# Shaping a minibinder for a Streptomyces GntR C-terminal domain

A tryptophan stands out at this site, sitting at the end of a target helix where the starting binder's second and third helices close around it. The target is a GntR C-terminal domain-containing protein from Streptomyces, possibly just one domain of it, and the binder has 81 residues. All structures here are modeled, so every binding effect is a prediction, not a measurement.

Target: MRSLFELRSCLEAQASQLAAVRGEPAVFAEFEDHFTRWHDLLRGPAVSDEQVSDYFALIRRFDEAVNKATDNSFLVDAMENLRVHVARVRRMAGHSQSRLEASASEHALIARAISRRDAALALHATHVHLHNSVEHFRHSWRPAERDAPEGQRTTTATETPR

Starting binder: HPEVAAILRLLDEAERLLHRDGPHNAEEIHDRLQTIFERLSALARELGPGQPDVAALLDKFERVVDDYVYMVFAFYDPHAF

Predicted starting complex, target first:
């Protein structure tokens, strides 16, 4: 599985690099502004589930813009051929607002790199973002340092909300 | 210790499902790994994480989780963008 992710990661970083060469700077400057505003929002009080959904919708629009800006249908098709349409796993990884805040900062950097035609920064910032995303998901499986084993689920305590 | 053998069987089953058809079974594999995590954590607390059988199970659990995580990011949406 790691080798397949290594391939996927290379394709994604290359897409950002090509977008920095071929994309319209104004489009990506606008995305940088949107991600910067989300970063500022996510630094504040807890956001709603609807706001989290709106943030992921922004990411989807950004990905579409990057893929379009590559002007390389073979690259886009290669990435899509790896994709499976069952999307529930992302919700199961959990969202921490601190991770969403970091995600917004990472995306703003990628968008800025593309808007400034900095192909090297776009490539490296994308790799950093993908690494951080994988590490966040992996850490959801680590035992909490202070969790007592008696904090094991008791079926009677948690089976029914109210 | 019978819990060691039980957890090892659960890990082997999850790993086989992951390698056979992981992308279409991601939710089930997630649920299985969560159950294994809870039982393995309890066993490590009872016997100590340094006990040889427990340490071997912890190492195997980490490898299976790595395969699952990389499968998710390879096949679903590698942009947690």
């Amino acid at each position: 599985m790691r080798s397949l992710f290594e391939l996927r990661s290379c394709l994604e970083a290359q897409a950002s690099q090509l977008a920095a060469v071929r994309g319209e700077p104004a489009v990506f400057a606008e995305f940088e502004d949107h991600f910067t505003r989300w970063h500022d929002l996510l630094r504040g009080p807890a956001v709603s589930d609807e706001q989290v959904s709106d943030y992921f919708a922004l990411i989807r629009r950004f990905d579409e813009a990057v893929n379009k800006a590559t002007d390389n249908s073979f690259l886009v098709d290669a990435m899509e051929n790896l994709r499976v349409h069952v999307a529930r796993v992302r919700r199961m990884a959990g969202h921490s607002q601190s991770r969403l805040e970091a995600s917004a900062s990472e995306h703003a950097l990628i968008a800025r790199a593309i808007s400034r035609r900095d192909a090297a920064l776009a490539l490296h910032a994308t790799h950093v973002h993908l690494h951080n995303s994988v590490e966040h998901f992996r850490h959801s499986w680590r035992p909490a340092e202070r969790d007592a084993p008696e904090g094991q689920r008791t079926t009677t305590a948690t089976e029914t909300p109210r | 210790h019978p819990e060691v053998a039980a957890i090892l069987r659960l890990l082997d089953e999850a790993e086989r499902l992951l390698h056979r058809d992981g992308p279409h079974n991601a939710e089930e594999i997630h649920d299985r790994l969560q159950t294994i995590f809870e039982r393995l954590s309890a066993l490590a607390r009872e016997l100590g994480p340094g006990q040889p059988d427990v340490a071997a199970l912890l190492d195997k659990f980490e490898r299976v989780v790595d395969d699952y995580v990389y499968m998710v990011f390879a096949f679903y949406d590698p942009h947690a963008f």

Each design mutates the incumbent, the best design so far, and is compared with it.

## 1. Positions 18 and 81

With arginine in place of Leu18 and leucine in place of Phe81, computed binding holds about steady, and the starting binder remains the incumbent. Either side chain at 18, in helix 1, only grazes target Met1. At the binder's tip, Phe81 offers a backbone hydrogen bond to target His129, whereas leucine merely brushes His95, Arg99 and Ser133. Neither side chain is firmly seated at this stage.

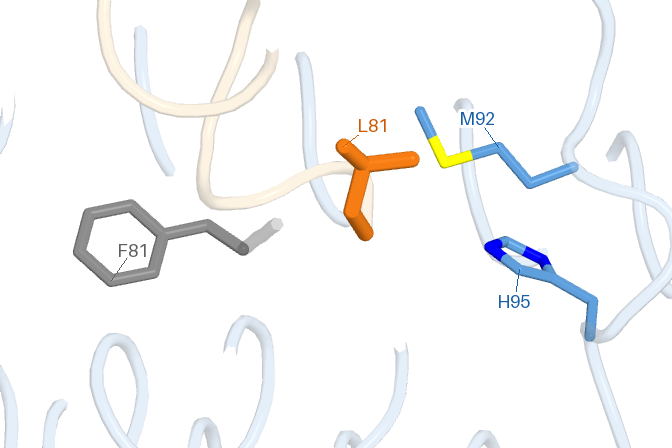
Leucine in place of Phe81, with the old binder overlaid on the new pose: old side chain gray, new one orange, target Met92 and His95 blue. Throughout, dashed lines are the polar contacts of just the one model drawn; the text counts only contacts that most of the models share.

## 2. Positions 73 and 80

Methionine in place of Phe73, together with glutamate in place of Ala80, is expected to enhance affinity, and both are kept. Met73, in helix 3, rests against the same target residues as the ring it replaces: Phe5, Ser133, Val134 and Phe137. In the terminal loop, where alanine has no lasting contact, Glu80 lies against target Phe56 and forms salt bridges with Arg60 and Arg90. An acid suits those arginines, though either mutation could be responsible.

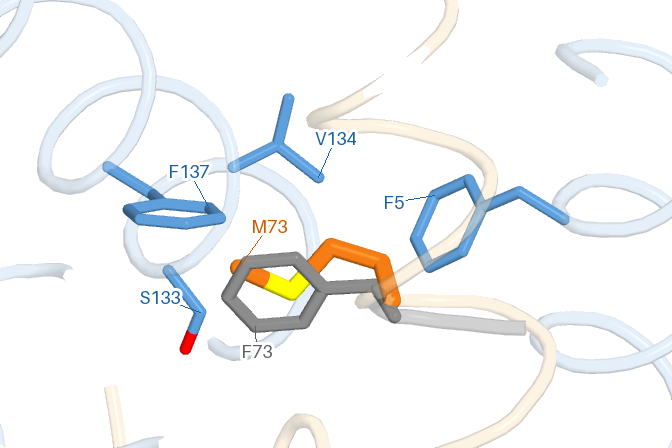
Methionine in place of Phe73, among target Phe5, Ser133, Val134 and Phe137.

## 3. Position 37

A binder with glutamine in place of Phe37 is predicted to bind more tightly and becomes the incumbent. The phenylalanine, in helix 2, leans on target Trp141, Arg142 and Pro143. Glutamine still touches Trp141 and also hydrogen-bonds to its backbone. Helix ends often leave backbone groups unpaired, which may explain why an amide serves better than a ring.

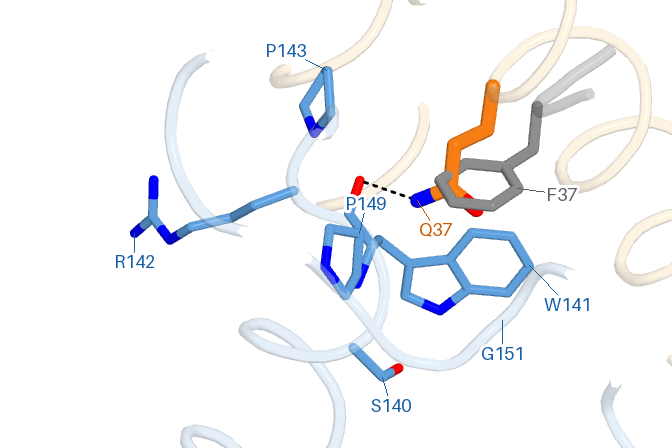
Glutamine in place of Phe37, beside target Ser140, Trp141, Arg142 and Pro143.

## 4. Positions 23 and 68

Computed binding goes down with tryptophan in place of Pro23 and leucine in place of Tyr68, so neither is retained. Trp23, in helix 2, makes fuller contact with target Val84 than proline does. In helix 3, Tyr68 spans target Phe137 and Trp141, but leucine reaches only Trp141. Losing that aromatic link is a plausible cost, although the bulky tryptophan may contribute.

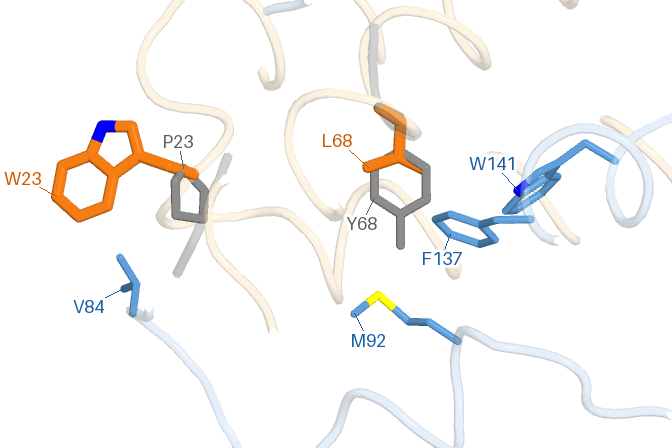
Leucine in place of Tyr68 and tryptophan in place of Pro23, with target Val84, Met92, Phe137 and Trp141.

## 5. Positions 34 and 81

Asparagine in place of Gln34 and lysine in place of Phe81 are together expected to reduce affinity, leaving design 3 as the incumbent. Either amide at 34, in helix 2, touches target Trp141. Phe81 is by now nestled among target Val89, Ala93, Ser133 and Phe137, with a backbone hydrogen bond to Arg99. Lysine keeps only Ala93, suggesting that a charged chain is a poor substitute in this largely nonpolar patch.

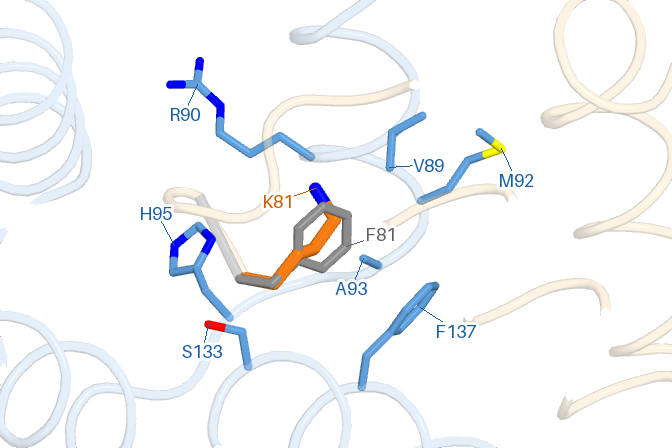
Lysine in place of Phe81, near target Val89, Ala93, Ser133 and Phe137.

## 6. Position 77

Asparagine in place of Asp77 is computed to be roughly neutral and is not adopted. The loop aspartate forms a salt bridge with target Arg83 but sits near the like charge of target Asp63. Asparagine hydrogen-bonds to Asp63 and simply rests against Arg83. The relieved repulsion and the lost salt bridge may cancel.

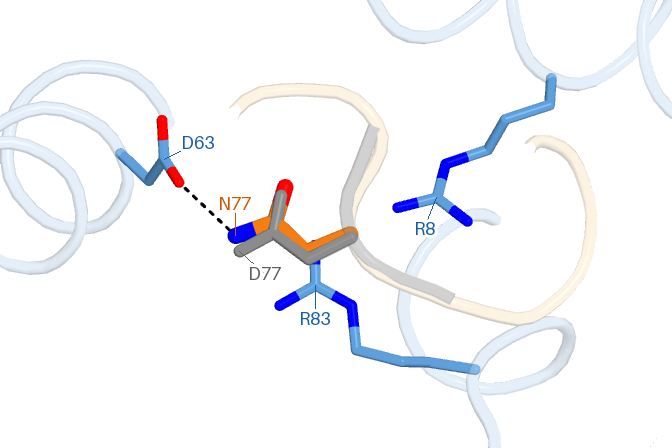
Asparagine in place of Asp77, with target Arg8, Asp63 and Arg83.

## 7. Position 80

Tyrosine in place of Glu80 leaves predicted affinity about where it is, and glutamate stays. Glutamate contacts target Phe56 and Arg90 and pairs with Arg60, while tyrosine settles against Phe56, Ile59 and Val89. This part of the target offers both positive charge and hydrophobic surface, and using either appears to work about equally well.

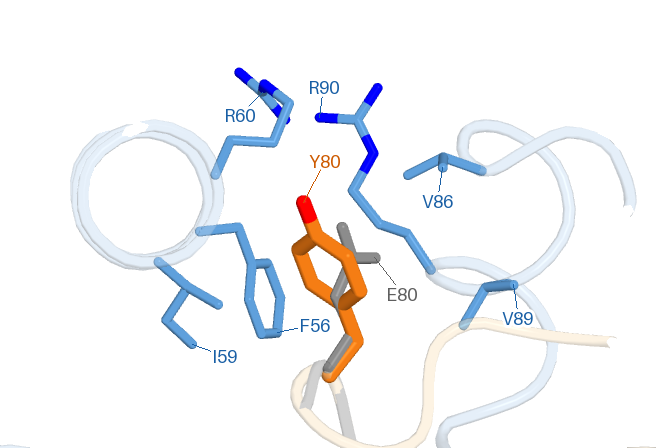
Tyrosine in place of Glu80, among target Phe56, Ile59, Arg60, Val89 and Arg90.

## 8. Position 76

With glycine in place of Tyr76, computed binding goes up sharply, making this the incumbent. Just past helix 3, the tyrosine lies against target Val84, Val89 and Met92. Glycine gives that up, keeping only the backbone hydrogen bond to target Arg8. Meanwhile, binder Pro23 gains contact with target Val84, and binder His30 with target Ala93 and Phe137. The ring may have been propping helix 2 away from the target, or glycine may let the loop turn more easily.

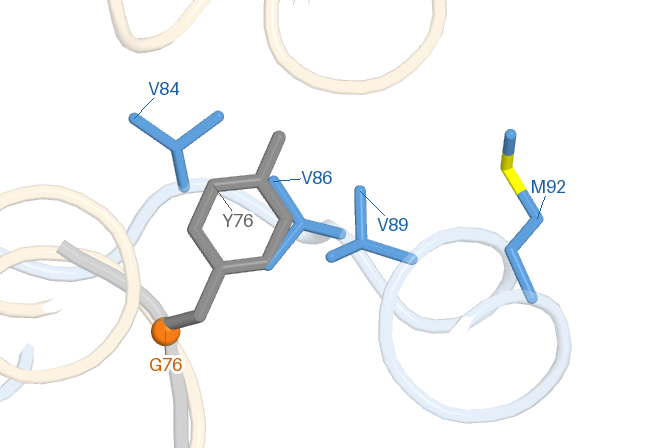
Glycine in place of Tyr76, with target Val84, Val86, Val89 and Met92.

## 9. Positions 79 and 80

Given phenylalanine in place of His79 and aspartate in place of Glu80, the binder is predicted to bind much more weakly, and both mutations are dropped. His79, in the loop, hydrogen-bonds to target Glu12 and His129 and touches Asp63 and Leu130. Phenylalanine still meets Asp63 and His129 but cannot make those bonds. The shorter Asp80 pairs with target Arg90 yet loses Arg60 and Phe56. Since tyrosine at 80 does without the Arg60 salt bridge, histidine is the likelier loss, though neither mutation is tested alone.

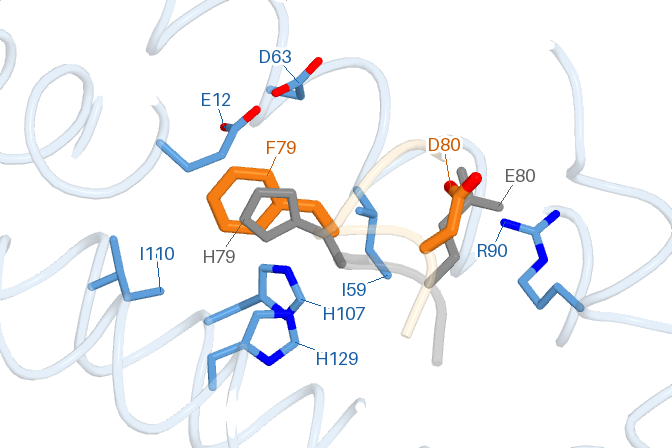
Phenylalanine in place of His79 and aspartate in place of Glu80, with target Glu12, Asp63, Arg90 and His129.

## 10. Positions 69 and 79

The pairing of isoleucine in place of Val69 and serine in place of His79 is computed to be unfavorable, so design 8 stands. In helix 3, isoleucine keeps target Phe137 and Arg138 and trades Val134 for Trp141. Serine contacts target Ile59 and Arg60, with a backbone hydrogen bond to Asp63, but histidine's bonds to Glu12 and His129 vanish. A small hydroxyl side chain probably cannot span those partners.

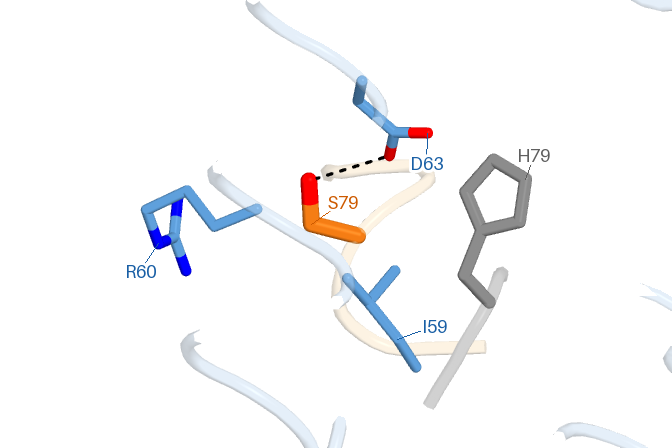
Serine in place of His79, near target Ile59, Arg60 and Asp63, with the old binder overlaid on the new pose.

## 11. Positions 33 and 37

Computed binding goes down steeply with tryptophan in place of Leu33 and valine in place of Gln37, and the incumbent is unchanged. Both lie in helix 2. Trp33 meets target Trp141 as leucine does, adding bulk without a new partner. Valine touches target Trp141 and Pro143 but forfeits glutamine's hydrogen bonds to the backbone of Ser140 and Trp141. This fits the preference for an amide in design 3, although crowding at 33 could also matter.

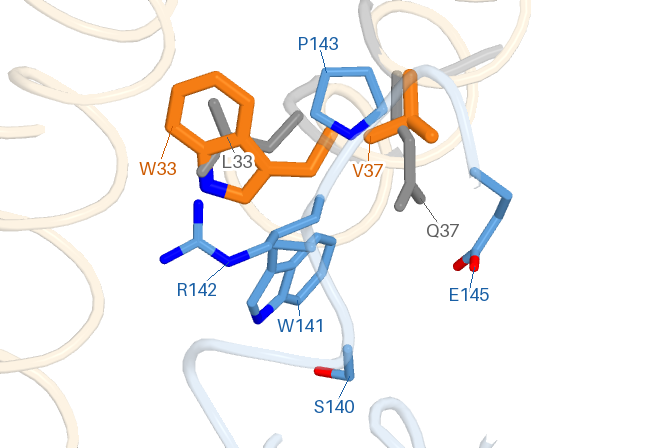
Valine in place of Gln37 and tryptophan in place of Leu33, beside target Ser140, Trp141 and Pro143.

## 12. Positions 69 and 70

Isoleucine in place of Val69, combined with lysine in place of Tyr70, is expected to reduce affinity greatly, and neither goes forward. This time isoleucine keeps valine's partners. Lys70, also in helix 3, follows tyrosine along target Met1, Arg2, Phe5 and Val134, but replaces a hydrogen bond to Arg138 with a nearby like charge. Repulsion is a reasonable suspect. Isoleucine is not cleared, however, since design 10 also carries it.

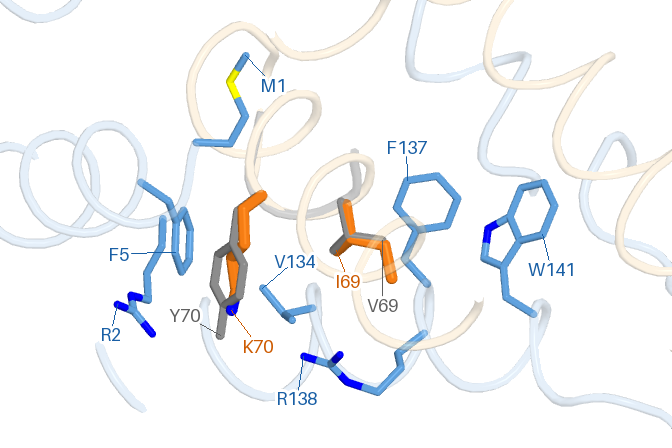
Lysine in place of Tyr70 and isoleucine in place of Val69, with target Arg2, Phe5, Val134 and Arg138.

## 13. Positions 44 and 66

Leucine in place of Ala44 and threonine in place of Asp66 are jointly computed to be favorable, giving a new incumbent. Alanine has no stable partner, whereas Leu44 extends from helix 2 to Pro143 and Glu145 in the target's tail. Neighboring binder Arg45 now touches target Arg146 and forms a salt bridge with Asp147. In helix 3, Thr66 exchanges aspartate's salt bridge to target Arg138 for a hydrogen bond and packing, while binder Glu62 takes over the charge pairing. The gain may come from either region.

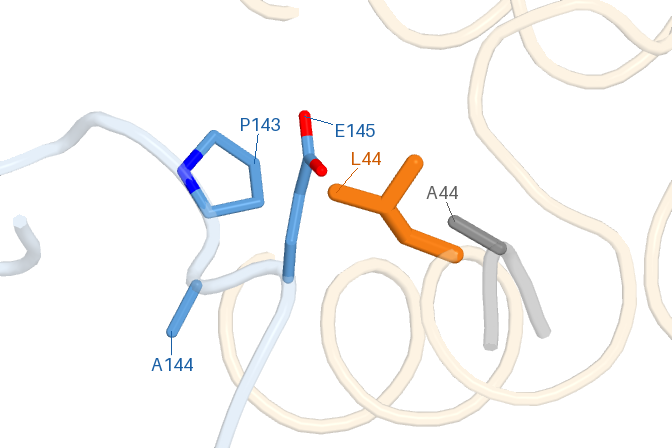
Leucine in place of Ala44, next to target Pro143, Ala144 and Glu145.

## 14. Positions 45 and 79

A design with tyrosine in place of Arg45 and serine in place of His79 is predicted to bind far more weakly and is set aside. Tyr45 lies along target Arg146, Ala148 and Pro149 but has no charge to pair with Asp147. Serine again abandons target Glu12 and His129 for Ile59, Arg60 and Asp63. Losing polar anchors at both ends of the interface could account for the large drop.

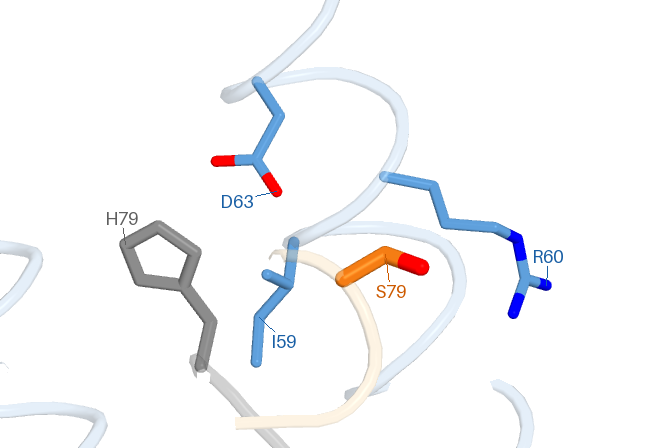
Serine in place of His79, with target Ile59, Arg60 and Asp63 and the old binder superimposed on the new pose.

## 15. Positions 45 and 81

With asparagine in place of Arg45 and valine in place of Phe81, computed binding goes down markedly, and both are discarded. Asn45 hydrogen-bonds to the backbone of target Arg146 but loses the Asp147 salt bridge. Val81 touches target Ala93 and Ser133, giving up phenylalanine's contacts with Arg90 and Phe137 and its backbone bond to Arg99. Valine may be too small for the pocket, though the two effects cannot be separated.

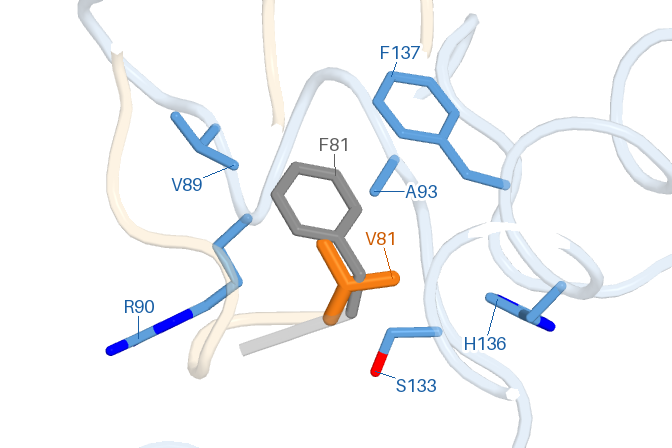
Valine in place of Phe81, among target Arg90, Ala93, Ser133 and Phe137.

## What the target wants from a binder

Design 13 is the best overall, with a confidently modeled interface and much tighter predicted binding than the starting binder. It carries Gln37, Leu44, Thr66, Met73, Gly76 and Glu80.

Final binder: HPEVAAILRLLDEAERLLHRDGPHNAEEIHDRLQTIQERLSALLRELGPGQPDVAALLDKFERVVTDYVYMVMAFGDPHEF

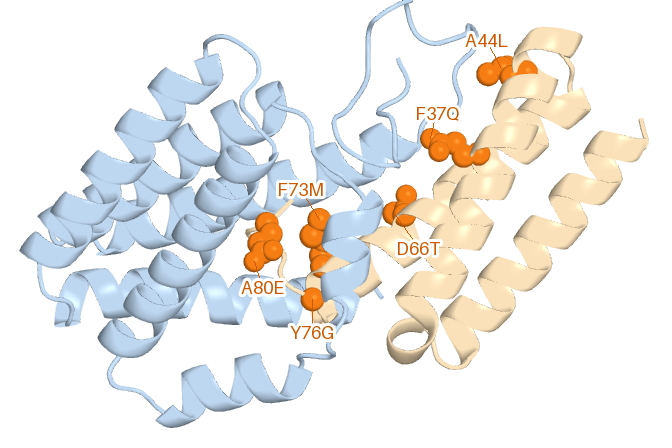
The final complex, with the target pale blue, the binder pale orange and side chains that differ from the start as orange spheres.

The predictions favor a largely nonpolar face against target Phe5, Val134, Phe137 and Trp141, supplied by binder His30, Leu33, Tyr68, Val69, Tyr70 and Met73. The clearest individual preferences are glycine at binder position 76 and glutamine at 37, which bonds to the target backbone at the helix end.

Evidence from paired mutations also favors binder His79 between target Glu12 and His129, Phe81 against target Phe137, Leu44 and Arg45 along the target's tail, and Thr66 beside target Arg138. Binder position 77 accepts aspartate or asparagine, and 80 accepts glutamate or tyrosine.

The models argue against tyrosine's bulk at binder position 76 and nonpolar residues at 37. Less directly, they discourage positive charge at 70, a small or charged side chain at 81, and giving up the polar anchors at 45 and 79.